Client: My target is a winged helix-turn-helix domain-containing protein from Nocardioides.

Target sequence: MDGVDPFDGHVWTLASGGDGILEVNAVRFDPATCRVWVDLEERPRLPPKQARMLGYLMANAGRVVSREELMLRVWRHRTWTSTKTVDVHVQWLRRSLGDTAEPRRFLTTVWGRGYRFELGTAPTTATAP

Starting minibinder: PSRKEAIKLFQELMEMIDDSELEEFLIETGDETSDFDLDNLEDFMRFIRLLLKFILRKRRRRR

Predicted starting complex, target first:
């Protein structure tokens, strides 16, 4: 029974079926309970908005997600006219994940486009520069 | 203060800082802001006031 080491940089698709647990890069996240693990160590449970945003970003890992898309999917309200609240919540989420220094491990700002959850590819553990 | 006016001010202030400065602000104010609900107008206005104070301090350093 071969285990998959989360630090091997494996790529996960959306969780299917009943457990719904997402694993991308060194992050494991359970949307049903808002519990999160980084580097196999559990961190404080995420507040609901951060949890929803993390789940969406991890389910779309590797893709740049615009602030407008995050507003629609996470806030579910179209009445906000400023997407800058997304920026605040990304910084809060970064702190929750311990992703507080450049270069970011998990949540990258893609200037002029939005945010991306990094896949943490397997090549980075072998010989990557 | 209406929610529309607060949103406009928030947007203007956020355009004055980059991601690094926002992170710095949130670290400095984490004791106060970590439990804010930005959908709540009172919390939002408090957040805006703290952000403004931070920006004014940063501008003084640029002089």
């Amino acid at each position: 029974m071969d285990g998959v080491d989360p630090f091997d940089g494996h790529v996960w698709t959306l969780a299917s079926g009943g457990d719904g647990i997402l694993e991308v890069n060194a992050v494991r996240f359970d949307p049903a309970t808002c519990r999160v693990w980084v580097d196999l160590e559990e961190r404080p449970r995420l507040p609901p908005k951060q949890a929803r945003m993390l789940g969406y970003l991890m389910a779309n890992a590797g893709r740049v997600v615009s602030r407008e898309e995050l507003m629609l999917r996470v806030w579910r309200h179209r009445t906000w006219t400023s997407t800058k609240t997304v920026d605040v919540h990304v910084q809060w989420l970064r702190r929750s994940l311990g992703d507080t220094a450049e270069p970011r491990r998990f949540l990258t700002t893609v200037w002029g486009r939005g945010y991306r959850f990094e896949l943490g590819t397997a090549p980075t553990t072998a010989t990557a520069p | 203060p209406s929610r529309k006016e607060a949103i406009k001010l928030f947007q203007e202030l956020m355009e004055m800082i980059d991601d690094s400065e926002l992170e710095e602000f949130l670290i400095e104010t984490g004791d106060e802001t970590s439990d804010f609900d930005l959908d709540n107008l009172e919390d939002f206005m408090r957040f805006i006031r703290l952000l403004l104070k931070f920006i004014l301090r940063k501008r003084r350093r640029r002089r």

Consultant: The structures and binding effects are all computed, not measured, and may be mistaken.

Client: What's the binding verdict on Thr33→Pro?

Consultant: Unfavorable: weaker predicted binding. Thr33, in the binder's second helix, only grazes the target's Trp92, and the variant has no reliable pose. Proline lacks the backbone NH a helix needs, so it may distort this segment.

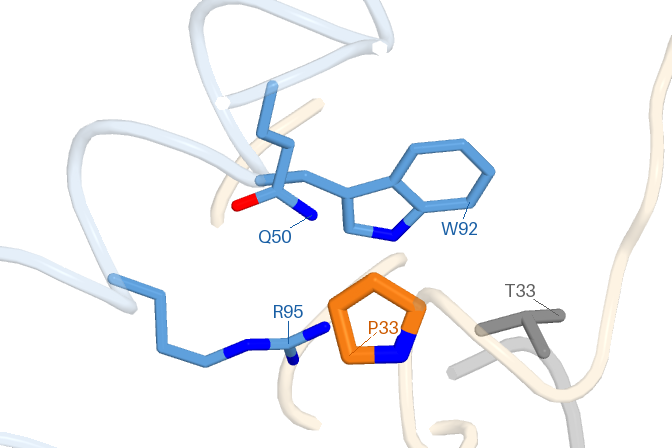
Thr33→Pro laid onto the earlier pose near target Gln50, Trp92 and Arg95, with the old side chain gray, the new one orange and target residues blue. These views use one predicted model apiece and draw its polar contacts as dashes; the text goes by what most predictions agree on, which may be fewer bonds.

Client: Should Met14→Glu be considered a gain-of-binding variant?

Consultant: No, it is predicted to lose a lot of binding. Met14, in the binder's first helix, rests against target Lys84 and Val88; with glutamate, no convincing pose emerges. Despite the nearby lysine, a charge probably suits the greasy valine surface poorly.

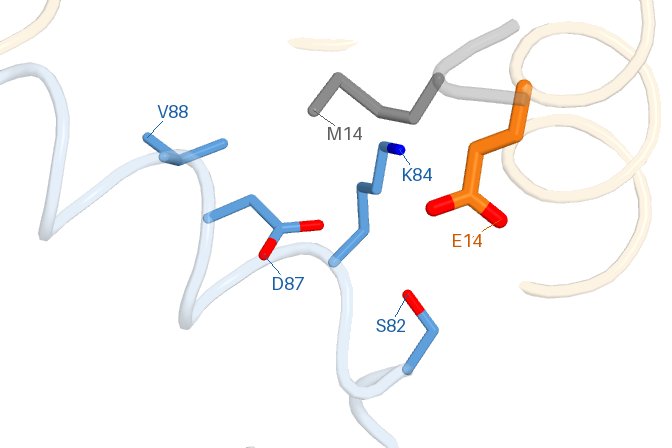
Met14→Glu with target Ser82, Lys84, Asp87 and Val88.

Client: Will Phe10→Leu let the binder engage the target more strongly?

Consultant: No, much less strongly, by prediction. This first-helix phenylalanine covers target Lys84, Thr85 and Val88, and leucine leaves the docking uncertain. Being hydrophobic seems insufficient without the ring's size and flat shape.

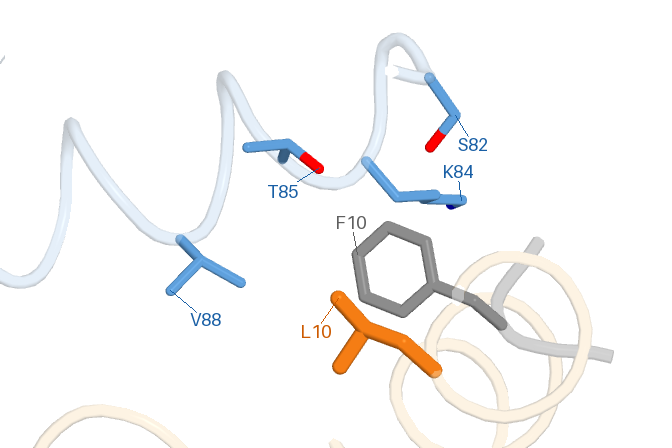
Phe10→Leu with target Ser82, Lys84, Thr85 and Val88.

Client: Should the Leu38→Ser variant bind worse than the baseline?

Consultant: Yes, far worse in the model. From a binder loop, Leu38 nestles against target Val88, His89 and Trp92. The serine variant cannot be placed with confidence, presumably because a small polar group leaves that patch uncovered.

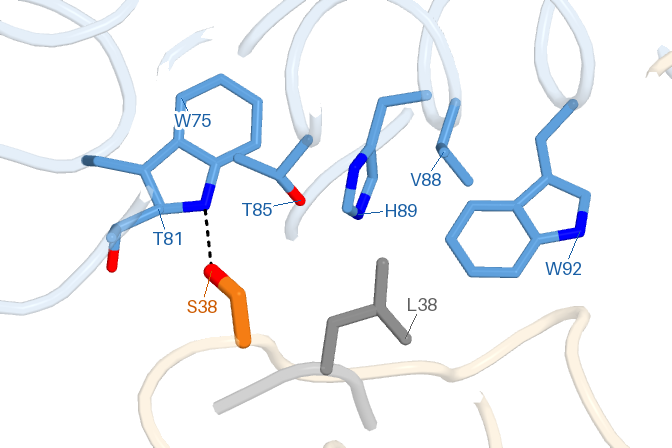
Leu38→Ser with target residues including Val88, His89 and Trp92.

Client: Does Leu22→Val hurt binding?

Consultant: Yes, it is predicted to hurt. Leu22, in the binder's second helix, lies against Asp87, Val88 and Gln91 on a target helix. Valine gives no dependable pose and may be too short to reach them.

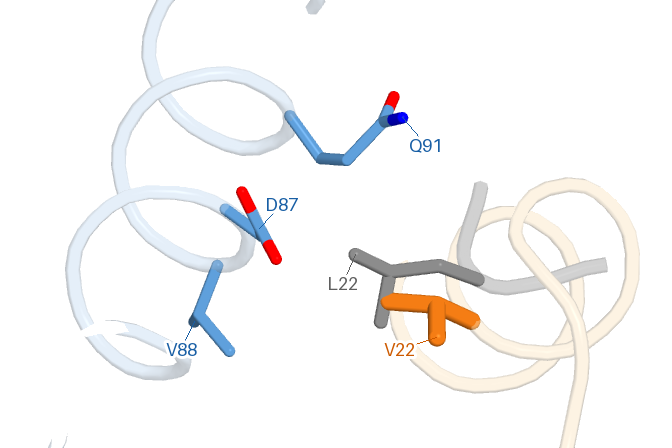
Leu22→Val with target Asp87, Val88 and Gln91.

Client: Phe36→Tyr: good idea or bad idea for binding?

Consultant: Bad idea; predicted binding drops. This binder loop residue only brushes target Trp92, and with tyrosine the pose is uncertain. So faint a contact doesn't explain why an added hydroxyl matters.

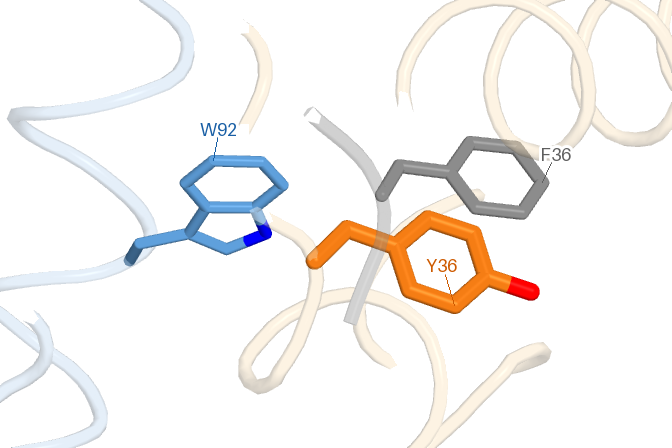
Phe36→Tyr beside target Trp92.

Client: What's the verdict on Gln11→Asp together with Ile27→Gln?

Consultant: Favorable: stronger predicted binding, so both enter the baseline. In the binder's first helix, Gln11 leans on target Ser82, whereas Asp11 hydrogen-bonds to it and touches Lys84. The binder's Glu15 also gains a salt bridge to that lysine. Position 27, in the second helix, skims target Arg95 before and after. Acidic groups plausibly suit the area around Lys84, but neither replacement can be credited alone.

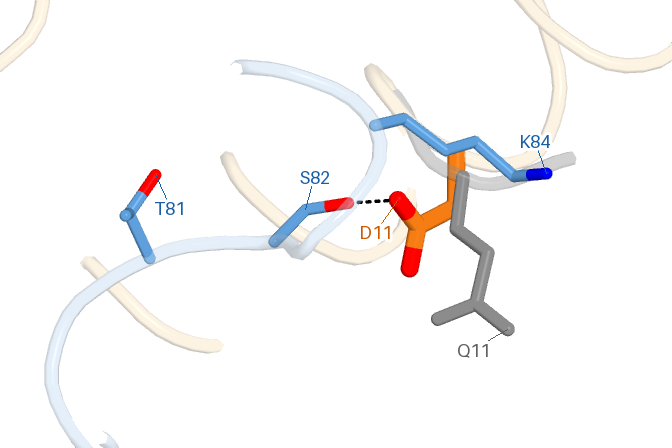
Gln11→Asp with target Thr81, Ser82 and Lys84.

Client: Is Phe10→Trp a gain-of-binding variant?

Consultant: No, it loses binding in the prediction. The baseline's Phe10 meets target Ser82, Lys84, Thr85 and Val88, while tryptophan keeps only Val88. The binder's Ile7, Met14 and Glu15 also lose packing against target Thr81, Val88 and Lys84, respectively. The larger ring may nudge the first helix away, which, with the leucine result, suggests a site fitted to phenylalanine.

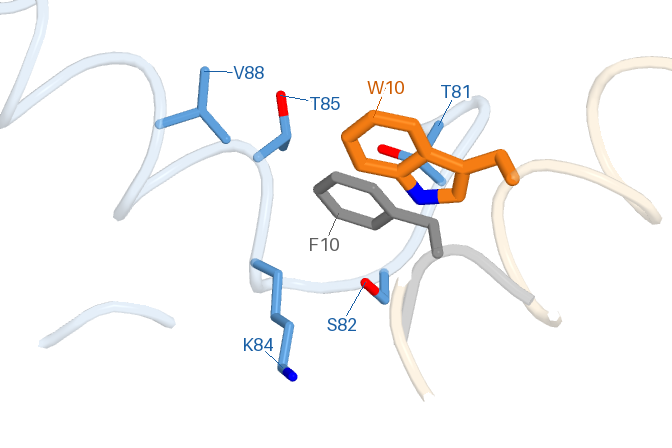
Phe10→Trp with target Thr81, Ser82, Lys84, Thr85 and Val88.

Client: Will Leu22→Ala make the binder engage more strongly?

Consultant: No, it is expected to engage far less strongly. Leucine's fit against target Asp87, Val88 and Gln91 gives way to an unreliable pose. Both shorter side chains fall behind leucine, supporting the idea that this position needs reach and bulk.

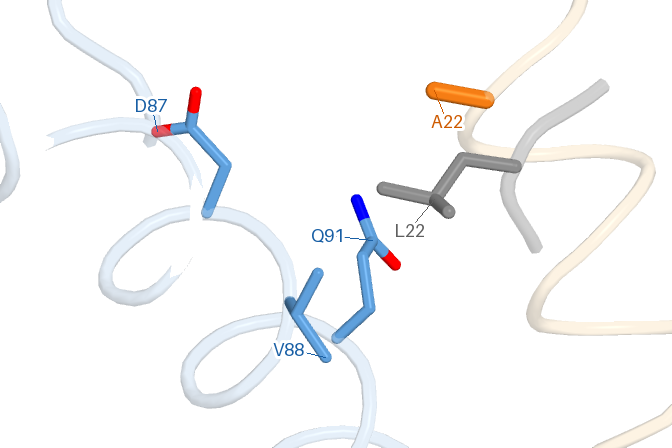
Leu22→Ala with target Asp87, Val88 and Gln91.

Client: Should the Asp19→Glu variant bind worse than the baseline?

Consultant: No, it is predicted to bind better, and it becomes the baseline. Asp19, in the binder's second helix, has a backbone-mediated hydrogen bond with target Gln91. Glu19 instead forms a salt bridge with target Arg94, hydrogen-bonds to Thr109 and rests on Trp111. The extra methylene apparently carries the same charge out to new partners.

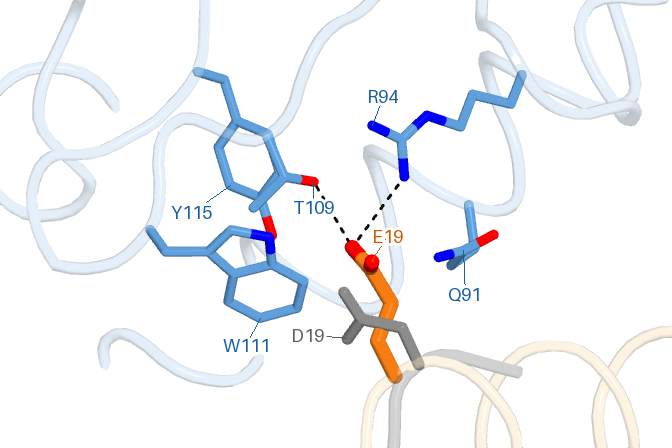
Asp19→Glu with target Gln91, Arg94, Thr109, Trp111 and Tyr115.

Client: Does combining Phe10→Ala with Phe47→His hurt binding?

Consultant: Yes, it hurts predicted binding badly. The binder's Phe10 covers the target from Ser82 to Val88, and its Phe47, in the third helix, sits on target Val88 and Trp92. With one ring removed and the other made more polar, no trustworthy pose remains. Lost hydrophobic packing is a likely cause, though the blame can't be apportioned.

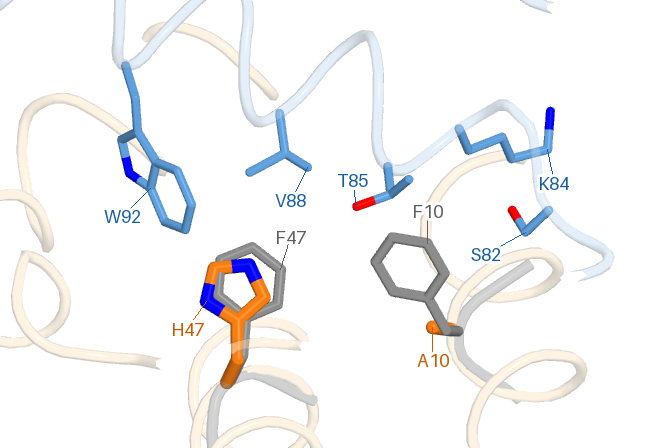
Phe10→Ala and Phe47→His laid onto the earlier pose, with target Ser82, Lys84, Thr85, Val88 and Trp92.

Client: Is Arg3→Phe a good idea or a bad one?

Consultant: A bad one; computed binding falls sharply. In the baseline, this first-helix arginine sits near the like charge of target Arg78, while phenylalanine just grazes target Trp80. Removing a repulsion would ordinarily help, so the contacts don't account for this result.

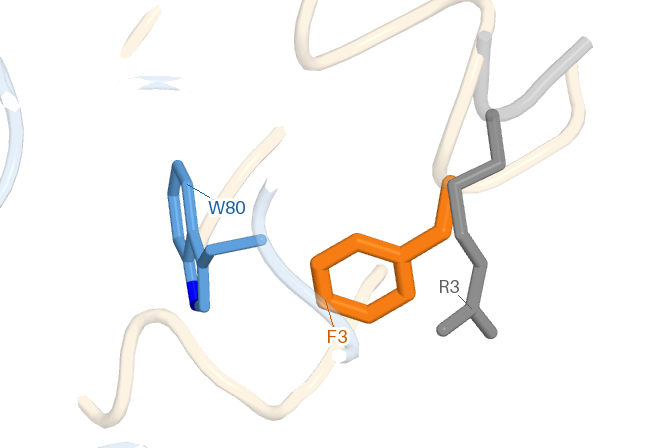
Arg3→Phe beside target Trp80.

Client: What's the verdict on Asp39→Met?

Consultant: Unfavorable: much weaker predicted binding. Asp39, in a binder loop, forms a salt bridge with target Lys49. Uncharged methionine finds no lasting partner, and the binder's Glu19 also slips off target Trp111. The charge pair may help hold the whole binder in position.

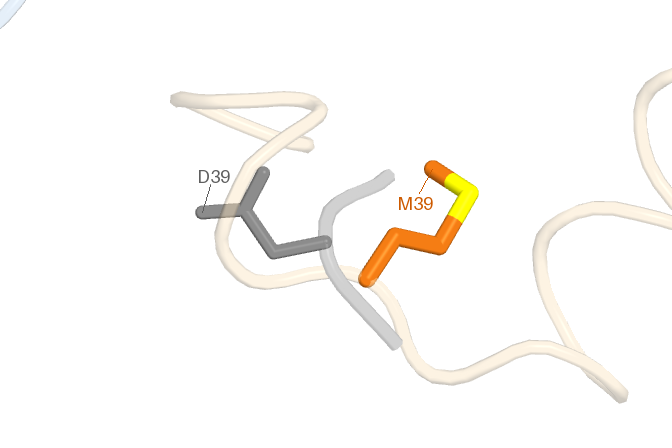
Asp39→Met with the old binder laid onto the new pose, where no target residue is near enough to draw.

Client: Does Leu26→Ile count as a gain-of-binding variant?

Consultant: Yes, the predicted gain is large, and it joins the baseline. Leu26, in the binder's second helix, contacts target Gln91 and Trp92, with a backbone-mediated hydrogen bond to Arg95. Isoleucine trades that bond for packing against Arg95 and keeps the other contacts. The binder's Gln27 now settles against Arg95 too, and its Thr33 touches and hydrogen-bonds to Trp92, although its Leu38 leaves target Val88. Branching closer to the backbone may seat this helix better.

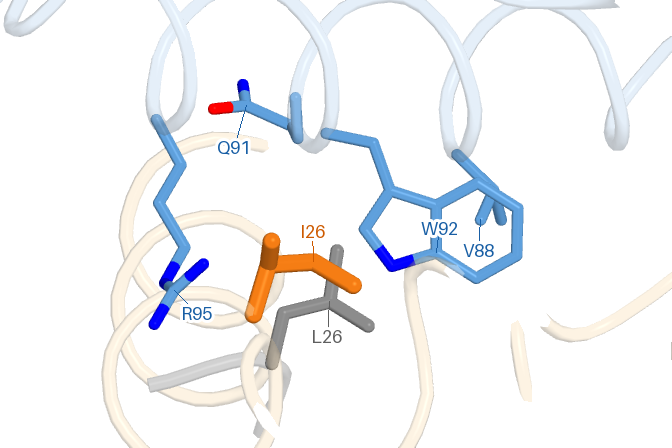
Leu26→Ile with target Val88, Gln91, Trp92 and Arg95.

Client: Will Ile26→Val let the binder engage more strongly?

Consultant: No, about as strongly in the model, so isoleucine stays. Valine lies against the same target residues, Gln91, Trp92 and Arg95. Both side chains branch at the beta carbon, unlike leucine, suggesting that shape matters more here than length.

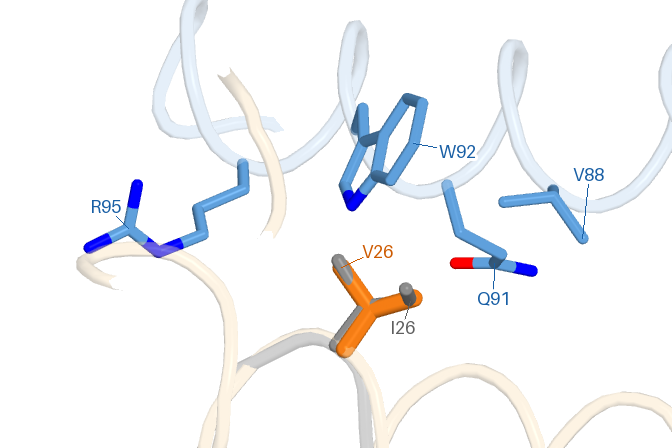
Ile26→Val with target Val88, Gln91, Trp92 and Arg95.

Client: Should the Ser34→Gln variant bind worse than the baseline?

Consultant: No, it is expected to bind better, and it is kept. Ser34, in the binder's second helix, touches target Trp92 and has a backbone-mediated hydrogen bond with Gln50. Glutamine retains that bond and gives up the Trp92 contact, but hydrogen-bonds to target Arg95 and Ser96. Its longer side chain probably reaches polar partners that serine cannot.

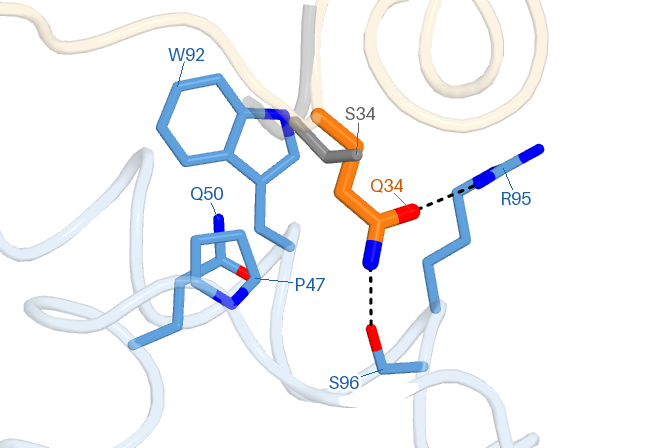
Ser34→Gln with target Pro47, Gln50, Trp92, Arg95 and Ser96.

Client: Which design comes out best overall?

Consultant: The one carrying Gln11→Asp, Asp19→Glu, Leu26→Ile, Ile27→Gln and Ser34→Gln. It is predicted to bind far better than the starting design, with a confidently modelled interface.

Final sequence: PSRKEAIKLFDELMEMIDESELEEFIQETGDETQDFDLDNLEDFMRFIRLLLKFILRKRRRRR

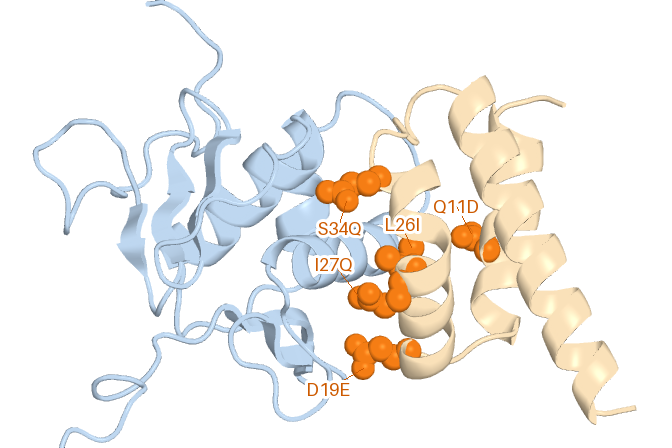
The final complex, with the target pale blue, the binder pale orange and side chains that differ from the start as orange spheres.

Client: So what does this target want from a binder?

Consultant: The predictions favor well-fitted hydrophobic side chains along the target helix bearing Val88 and Trp92. On the binder, that means Phe10, Met14, Leu22, Leu38 and a beta-branched isoleucine or valine at 26. Phe47 sits there too, though it is never varied alone.

Around that core, they favor acidic binder residues facing the target's positive charges: Glu19 at Arg94 and Asp39 at Lys49, with the final model also pairing Glu15 with Lys84, Glu23 with Arg104 and Asp31 with Arg95. The binder's Asp11 and Gln34 add hydrogen bonds, and longer polar side chains are preferred at 19 and 34.

They argue against shrinking binder position 10 or 22, enlarging 10 to tryptophan, putting a charge at 14 or a small polar residue at 38, removing the acid at 39, and placing proline at 33. Arg3 and Phe36 are also best retained, even though their contacts don't reveal why.